Biochemist: An arginine sits on a helix of this bacterial ABM domain-containing protein, among several aromatic residues. How does our antibody Fv meet it?

The target is: MLERVRRSEMLSLIVSVQVKPEKRKRFLEVIADNAARSVRDEPGCLRFDVVEHAEEPNHFFFYELYRDAEAFAEHKAAPHFADWRVGADECLVPGSQVNTFAEVLVSESDATAHA

The starting Fv is: VH: EVQLVQSGAEVKKPGSSVKVSCKASGGSSRNYAISWVRQAPGQGLEWMGVIIPIYGKTNYAQKFQGRVTITADESTSTAYMELSSLRSEDTAVYYCAREYYGYFQGGSSTYWGQGTLVTVSS VL: NFMLTQPHSVSESPGKTVTISCTRSSGLIVFSFIQWYQQRPGSAPTTVIYDDSYRPSGVPDRFSGSIDSSSNSASLTISGLKTEDEADYYCQSITDNPTEQVFGGGTKLTVL

Co-folded model of the target and the binder:
């Protein structure tokens, strides 16, 4: 998947958030828009997954993958990032966001994924 | 258009405590944090700690852990910073600063109080 | 923890351009938003740049902020330098940990 961009400069971002229950539908719209525009409009955004905790409703994780630090700087400057910040203020439990930045050591593509 | 007004200058003896207030006017129901920052004469800005009033959550710089207490009274829109066991090195101007608190803390301008001079002398 | 390093002083002539650097010692600067403050003698700081590159209302567009991920630094650039720009300038890192903040050591700008 990422061998050609893995100059030890790839970075991943793992986000944990909790969503106000009454804002769940709005949150899913806002984060889906951010995820789609990130992958579509940012050459350096390689992946943006949104998942929900299996046992805790409205507890979500994002896995974001960027070609390098410059790519993440470009993500922060994007208009869809600004739109996401507004939606996040509306939808997230305040103070619930935790970001974990990490180096990519191993990344395997699921080339056999069945749609 | 948040305005932050701090309590007046104080002269303190070594070993005593000081409590500085910071009253906000303007602003609304948005999430925010109040930081306390000090500046010794001729020196740079030094972050002391923060409170997030909606949660009552505080965090202190390691240097001040055990000596600083930051509180807030939401009914009066006032934050407080108390520094104990004062020494001459604590002579400084103490600022409060109000910041947006949300996804990536930041996002809009920080508003600063006018500063409070605390002089610690025998 | 990390530090933000700024030059102690910079000087330049009116009408010229000056750049003030702010280098992060460990971890990547892109993990945070960088704020820039101007402080004149005897006054409280005021914000001239927030979120890396945005100007508050009332700040002239000759002030700009940028991030250089390769040098792990932020920069404040002041073009068309005026004598009233003579002040101390501080960078501050706002991180993904909403309760930790780091200031740079400050830079004295002299306009000759």
């Amino acid at each position: 998947m990422l061998e050609r961009v893995r100059r030890s400069e790839m970075l991943s971002l793992i986000v944990s958030v909790q969503v106000k229950p009454e804002k769940r539908k709005r949150f899913l719209e806002v984060i889906a828009d951010n995820a789609a525009r990130s992958v579509r409009d940012e050459p350096g955004c390689l992946r943006f997954d949104v998942v929900e905790h299996a046992e805790e409703p409205n507890h979500f994780f994002f896995y974001e993958l960027y070609r390098d630090a410059e790519a993440f700087a470009e993500h922060k400057a994007a208009p869809h990032f600004a739109d996401w910040r507004v939606g996040a203020d509306e939808c997230l439990v305040p103070g619930s966001q935790v970001n974990t930045f990490a180096e990519v050591l191993v990344s395997e593509s699921d080339a056999t994924a069945h749609a | 258009e948040v305005q932050l007004v701090q309590s007046g200058a104080e002269v303190k003896k070594p070993g005593s405590s000081v409590k500085v207030s910071c009253k906000a006017s303007g602003g609304s129901s948005r999430n925010y944090a109040i930081s306390w920052v000090r500046q010794a004469p001729g020196q740079g800005l030094e972050w002391m700690g923060v409170i997030i009033p909606i949660y009552g959550k505080t965090n202190y710089a390691q240097k001040f852990q055990g000596r600083v207490t930051i509180t807030a009274d939401e009914s009066t829109s006032t934050a407080y910073m108390e520094l104990s066991s004062l020494r001459s090195e604590d002579t400084a101007v103490y600022y409060c600063a109000r910041e947006y608190y949300g996804y990536f803390q930041g996002g809009s301008s920080t508003y600063w109080g006018q500063g409070t001079l605390v002089t610690v002398s025998s | 923890n990390f530090m933000l390093t700024q030059p102690h002083s910079v000087s330049e002539s009116p009408g010229k351009t000056v750049t003030i650097s702010c280098t992060r010692s460990s971890g990547l600067i892109v993990f945070s938003f960088i704020q820039w403050y101007q402080q004149r003698p005897g006054s409280a700081p005021t914000t001239v740049i927030y979120d890396d590159s945005y100007r508050p209302s009332g700040v002239p567009d000759r002030f700009s902020g940028s991030i250089d991920s390769s040098s792990n630094s932020a920069s404040l650039t002041i073009s068309g330098l005026k004598t009233e720009d003579e002040a101390d300038y501080y960078c501050q890192s706002i991180t993904d940990n909403p309760t930790e903040q780091v200031f740079g050591g400050g830079t004295k700008l002299t306009v000759l």

Structural biologist: All structures and binding effects here come from computation, not measurement. Numbering is sequential along each chain; binder residues carry VH or VL, and the rest are the target's. That arginine, Arg85, forms a salt bridge with VL Asp51, as Lys76 does with VL Asp52. VH Tyr103 lies against Phe81, Trp84, Ala88 and Gln97, and VH Phe104 against Phe72 and Phe81.

Biochemist: VL Leu28, in CDR-L1, grazes Leu11 and Ala69. Is VL Leu28His a predicted upgrade or downgrade?

Structural biologist: Neither; a sideways move, so leucine stays. Histidine brushes only Ala69, and VL Asp96 gains a hydrogen bond to Asn99. This peripheral position seems to tolerate the ring.

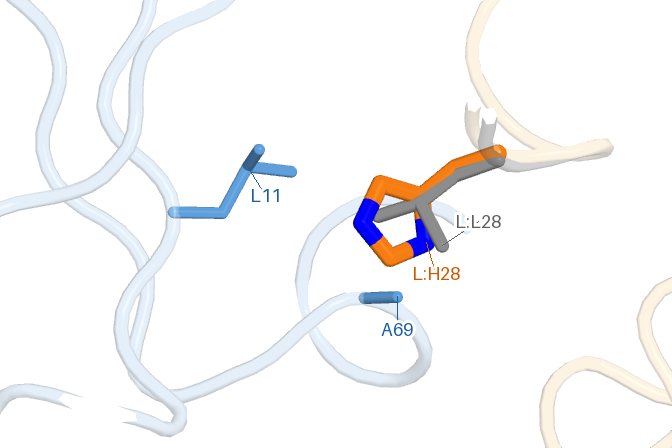
VL Leu28His beside Leu11 and Ala69, with the old side chain gray, the new orange and target residues blue. Each close-up shows one of several predicted models, with close polar atoms joined by dashes; the discussion ignores those that don't recur across predictions.

Biochemist: VL Tyr54, in CDR-L2, has no steady target contact. Would VL Tyr54Lys make the binder better?

Structural biologist: Probably, yes, by a large margin, and it is carried forward. The lysine sits near Arg85, a like charge, which hardly explains the gain. The benefit may be indirect: VH Tyr103 adds packing and a backbone hydrogen bond with Arg85, and VH Phe104 reaches Lys76.

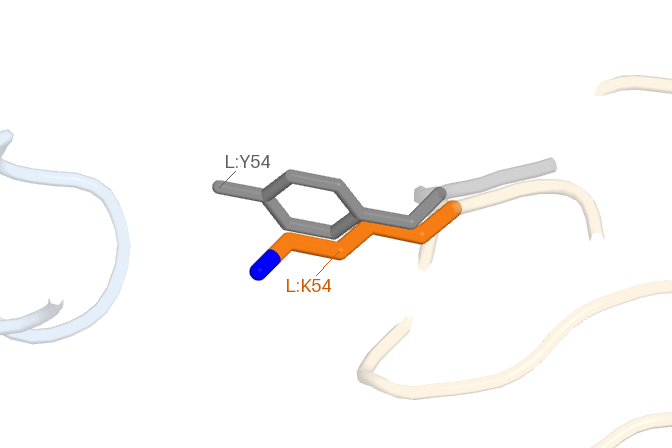
VL Tyr54Lys, with no target residue close enough to draw.

Biochemist: VH Phe104, in CDR-H3, now contacts Phe72, Lys76, Phe81 and Asn99, with a backbone hydrogen bond to Gln97. How would you classify binding after VH Phe104Ile?

Structural biologist: Greatly decreased, in the prediction. Isoleucine rests against Asp89 instead, and VH Tyr103 loses Trp84. A branched aliphatic chain probably cannot replace a flat ring among the target's phenylalanines.

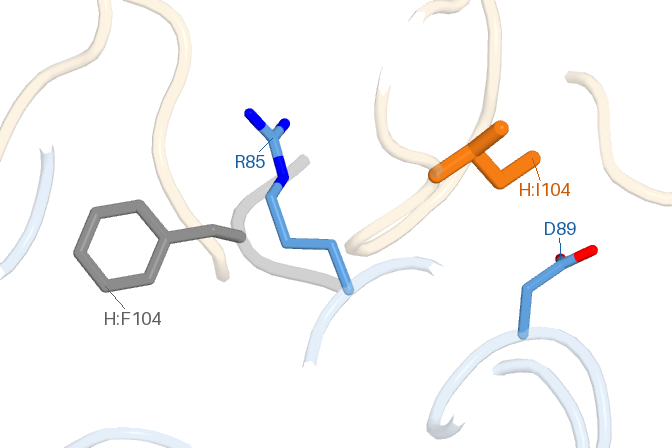
VH Phe104Ile near Arg85 and Asp89, with the old binder laid onto the new pose.

Biochemist: VH Asn31, in CDR-H1, hydrogen-bonds to Asp89. Is VH Asn31Lys harmful or helpful?

Structural biologist: Very harmful, as modelled. Lysine makes a salt bridge with Asp89 and hydrogen-bonds to its backbone, but approaches the positive Lys20, while VH Tyr103 loses its packing with Phe81, Trp84 and Arg85. Those costs apparently outweigh the new charge pair.

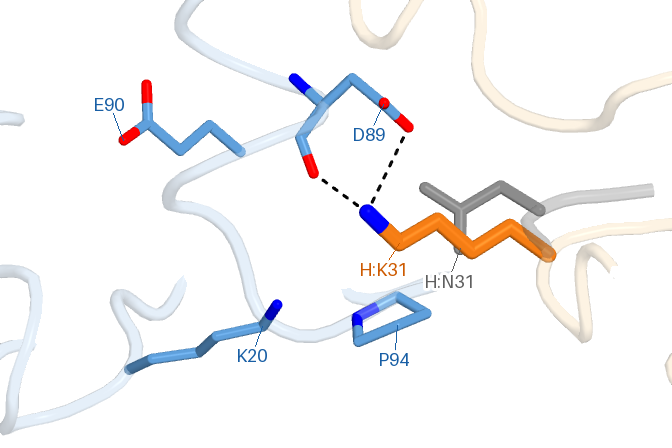
VH Asn31Lys with Lys20, Asp89, Glu90 and Pro94.

Biochemist: VH Gly107, in CDR-H3, just brushes Arg85. Would VH Gly107Asp bind any differently from the best design so far?

Structural biologist: Yes, it is predicted to bind far more weakly. Aspartate finds no steady partner, VH Tyr103 loses Trp84, and VH Phe104 loses Phe72 and Lys76. The loop may need glycine's small size or backbone freedom.

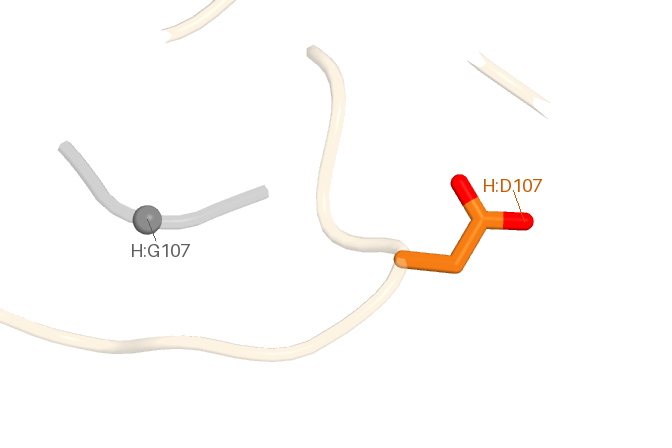
VH Gly107Asp, with the old binder laid onto the new pose and no target residue in range.

Biochemist: Back to VL Leu28 and its light touch on Leu11 and Ala69. True or false: VL Leu28Asn weakens binding.

Structural biologist: True, by prediction. Asparagine grazes only Ala69. VL Asp96 gains contacts with Asn99, but VH Tyr103 loses packing with Arg85 and Ala88, and VH Phe104 with Lys76. Since histidine is tolerated, bulk may matter more here than hydrophobicity.

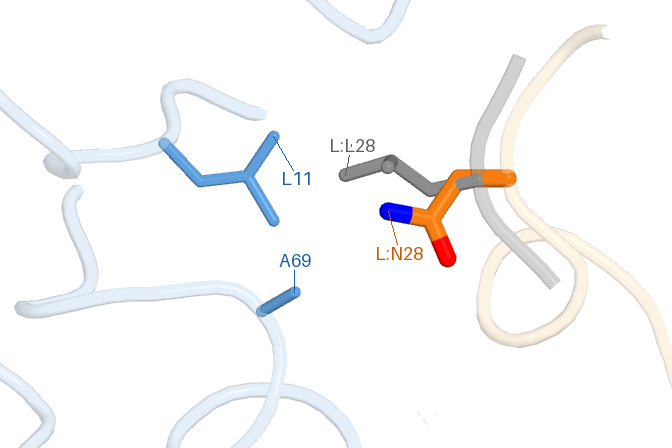
VL Leu28Asn beside Leu11 and Ala69.

Biochemist: VH Ile54, in CDR-H2, scarcely reaches Pro94. Is VH Ile54Tyr an upgrade or a downgrade?

Structural biologist: A predicted downgrade. Tyrosine does settle against Pro94, but VH Tyr103 lets go of Arg85 and Ala88. The larger ring may win its contact at the expense of CDR-H3's fit.

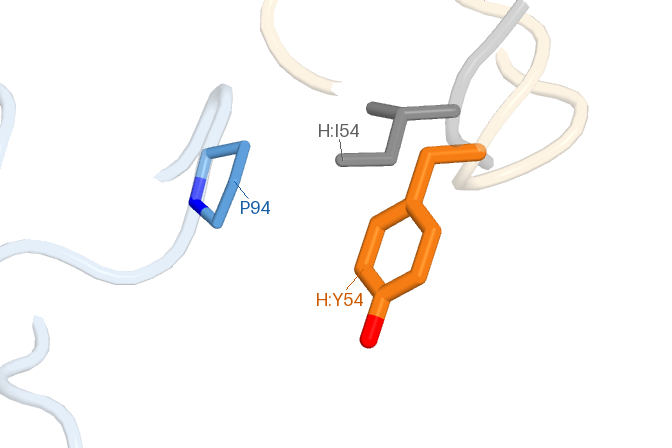
VH Ile54Tyr beside Pro94.

Biochemist: VH Tyr101, in CDR-H3, lies against Gly95. Would VH Tyr101Asp improve the binder?

Structural biologist: Probably not; it looks worse. Aspartate only skims Asp89, another acid. Although VL Asp96 picks up Asn99, VH Tyr103 loses packing with Phe81, Trp84 and Arg85. The ring on Gly95 may help position the whole loop.

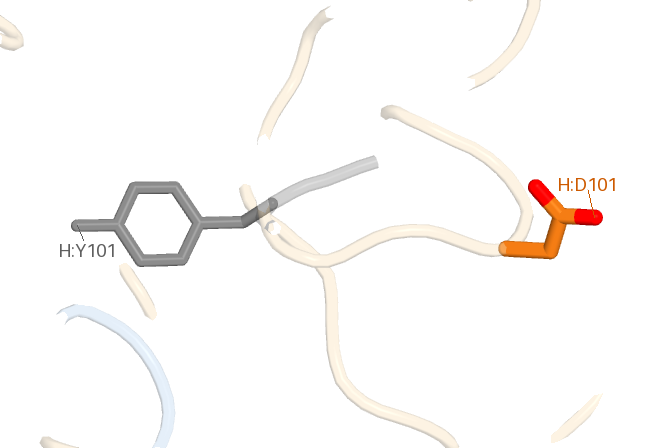
VH Tyr101Asp, with the old binder laid onto the new pose and no target residue in range.

Biochemist: Is VH Asn31Tyr, replacing the asparagine bonded to Asp89, harmful or helpful?

Structural biologist: The prediction is very harmful. Tyrosine trades that hydrogen bond for contact with Pro94, and VH Tyr103 loses the same packing as with lysine here. Both replacements may be too large to bond with Asp89 while leaving CDR-H3 seated.

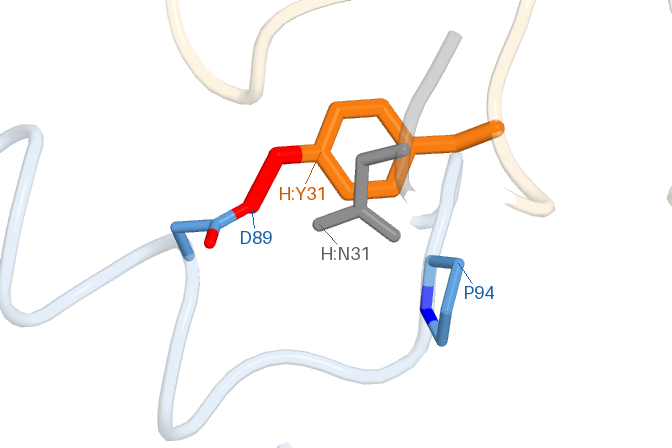
VH Asn31Tyr with Asp89 and Pro94.

Biochemist: VL Phe33, in CDR-L1, nestles against Lys76, Phe81 and Arg85. With VL Phe33Tyr, is computed binding increased, decreased or unchanged?

Structural biologist: Sharply decreased. Tyrosine keeps only Lys76. Its added hydroxyl probably lacks room or a partner there, and burying an unpaired polar group is costly.

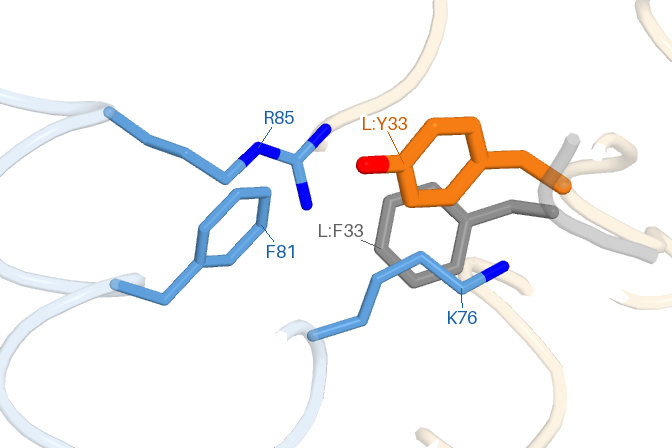
VL Phe33Tyr with Lys76, Phe81 and Arg85.

Biochemist: VL Gln101, in CDR-L3, makes no lasting target contact. Would VL Gln101Ile change binding?

Structural biologist: Yes, it is predicted to bind more strongly, and the mutation joins VL Tyr54Lys in the best design so far. Isoleucine has no steady contact either, though VH Ile54 now rests against Pro94. The effect is presumably indirect; the contacts don't reveal how.

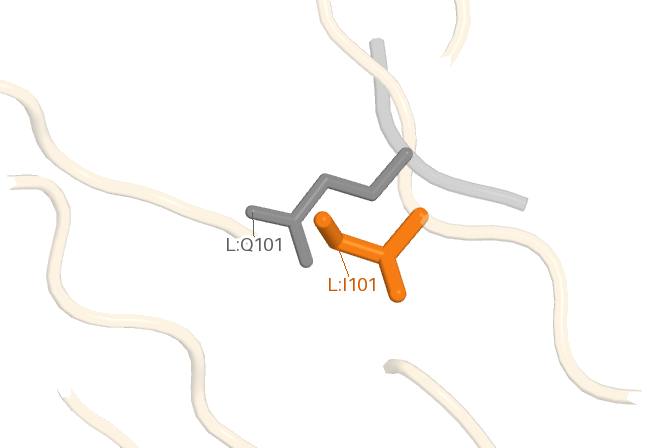
VL Gln101Ile, with no target residue close enough to draw.

Biochemist: In this design, VH Gly107 still grazes Arg85. True or false: VH Gly107Asp makes it a weaker binder.

Structural biologist: True, much weaker as modelled. Aspartate again finds no partner, and the pose shifts. VH Tyr55 loses packing with Gly95, VH Tyr100 its hydrogen bond to Asp89, and VH Tyr103 its contact with Val15. That again suggests glycine shapes the loop.

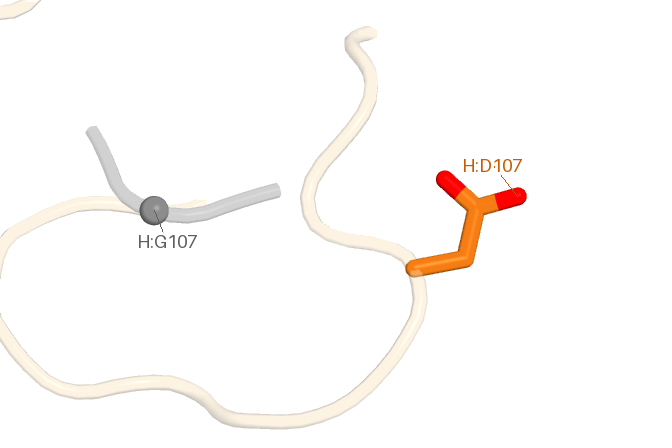
VH Gly107Asp, with the old binder overlaid on the new pose and no target residue near enough to show.

Biochemist: VH Phe104 now sits against Phe72, Lys76, Phe81 and Phe101. Is VH Phe104Ile an upgrade or a downgrade here?

Structural biologist: A computed downgrade. Isoleucine merely brushes Gln97 and Asn99, while VH Tyr103 loses Val15, Leu92 and its backbone hydrogen bond to Arg85. In both settings, this aromatic patch seems to prefer a ring.

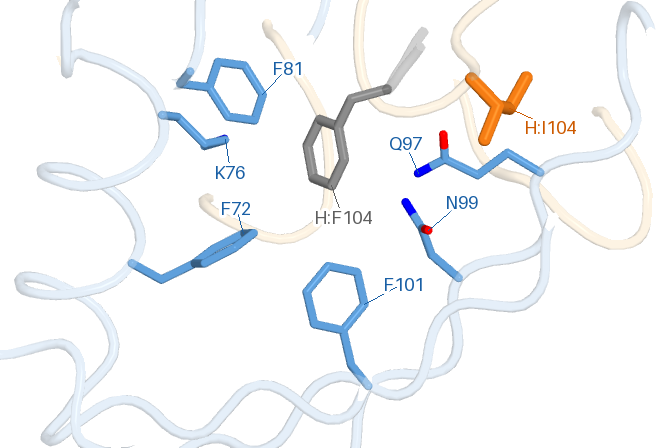
VH Phe104Ile with Phe72, Lys76, Phe81, Gln97, Asn99 and Phe101.

Biochemist: VH Gly102, in CDR-H3, lightly touches Asp89 and Gln97. Would VH Gly102His make the binder better?

Structural biologist: Probably not; it looks worse. Histidine leans on Asp89, but neighbouring VH Tyr103 loses Arg85 and Ala88. A side chain here may push that tyrosine out of position.

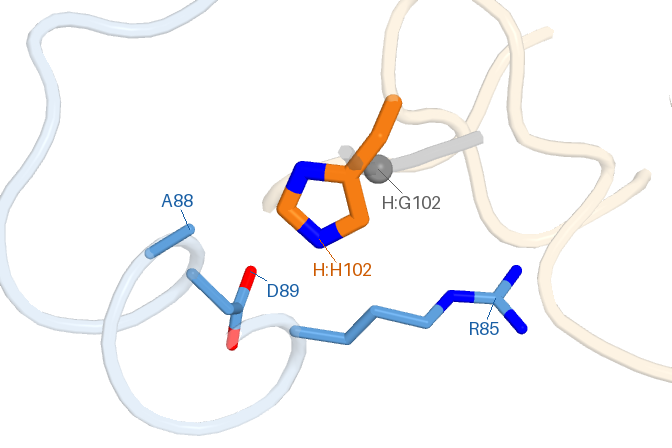
VH Gly102His with Arg85, Ala88 and Asp89.

Biochemist: VH Asn31 still hydrogen-bonds to Asp89. How would you classify binding after VH Asn31Asp?

Structural biologist: Decreased, in the prediction. Aspartate contacts Pro94 instead; VH Ile54 loses its packing on Pro94, VH Tyr55 loses Gly95, and VH Tyr103 its backbone bond to Arg85. Aspartate matches asparagine's size but lacks its donor and should repel Asp89. With lysine and tyrosine, this suggests a need for a compact, neutral hydrogen-bond donor.

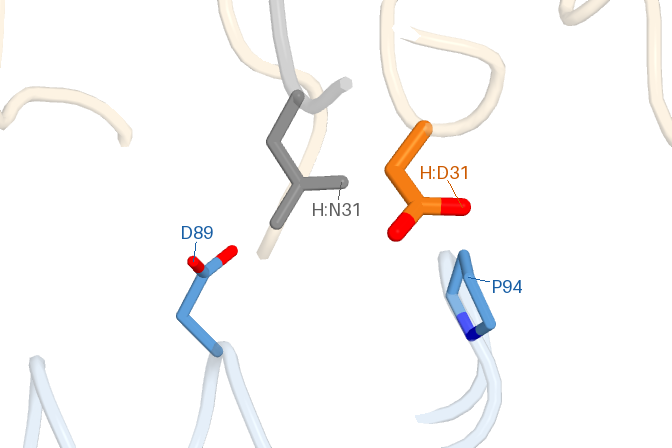
VH Asn31Asp with Asp89 and Pro94.

Biochemist: Which design comes out best overall?

Structural biologist: The one with VL Tyr54Lys and VL Gln101Ile. It is predicted to bind far better than the start, with moderate confidence in the modelled interface.

Its sequence is: VH: EVQLVQSGAEVKKPGSSVKVSCKASGGSSRNYAISWVRQAPGQGLEWMGVIIPIYGKTNYAQKFQGRVTITADESTSTAYMELSSLRSEDTAVYYCAREYYGYFQGGSSTYWGQGTLVTVSS VL: NFMLTQPHSVSESPGKTVTISCTRSSGLIVFSFIQWYQQRPGSAPTTVIYDDSKRPSGVPDRFSGSIDSSSNSASLTISGLKTEDEADYYCQSITDNPTEIVFGGGTKLTVL

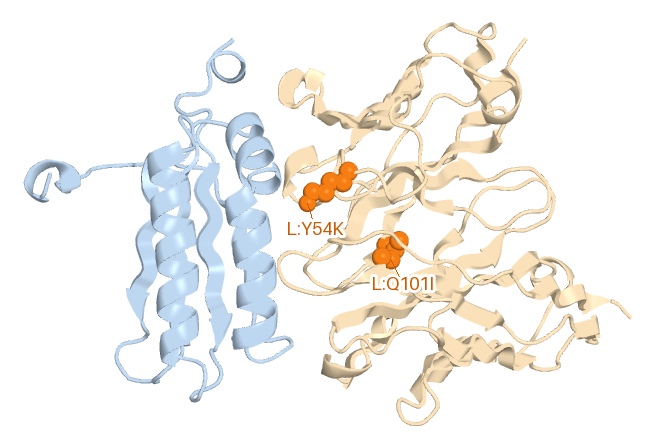
The final complex, with the target pale blue, the binder pale orange, and VL Tyr54Lys and VL Gln101Ile as orange spheres.

Biochemist: So what does this target want from a binder?

Structural biologist: The predictions favor an aromatic core: VH Tyr103 along the helix bearing Phe81, Trp84, Arg85 and Ala88; VH Phe104 among Phe72, Phe81 and Phe101; and VL Phe33, without a hydroxyl, against Lys76, Phe81 and Arg85. Around it, the best design keeps VL Asp51 and VL Asp52 paired with Arg85 and Lys76, VH Asn31 and VH Tyr100 as neutral donors to Asp89, and VH Ile54 and VH Tyr55 on Pro94.

They also favor lysine at VL 54 and isoleucine at VL 101, both apparently acting indirectly. They disfavor aspartate at VH 31, VH 101 or VH 107, asparagine at VL 28, and added bulk at VH 31, VH 54 or VH 102. Above all, they argue against gaining a peripheral contact at the cost of VH Tyr103's fit against the helix.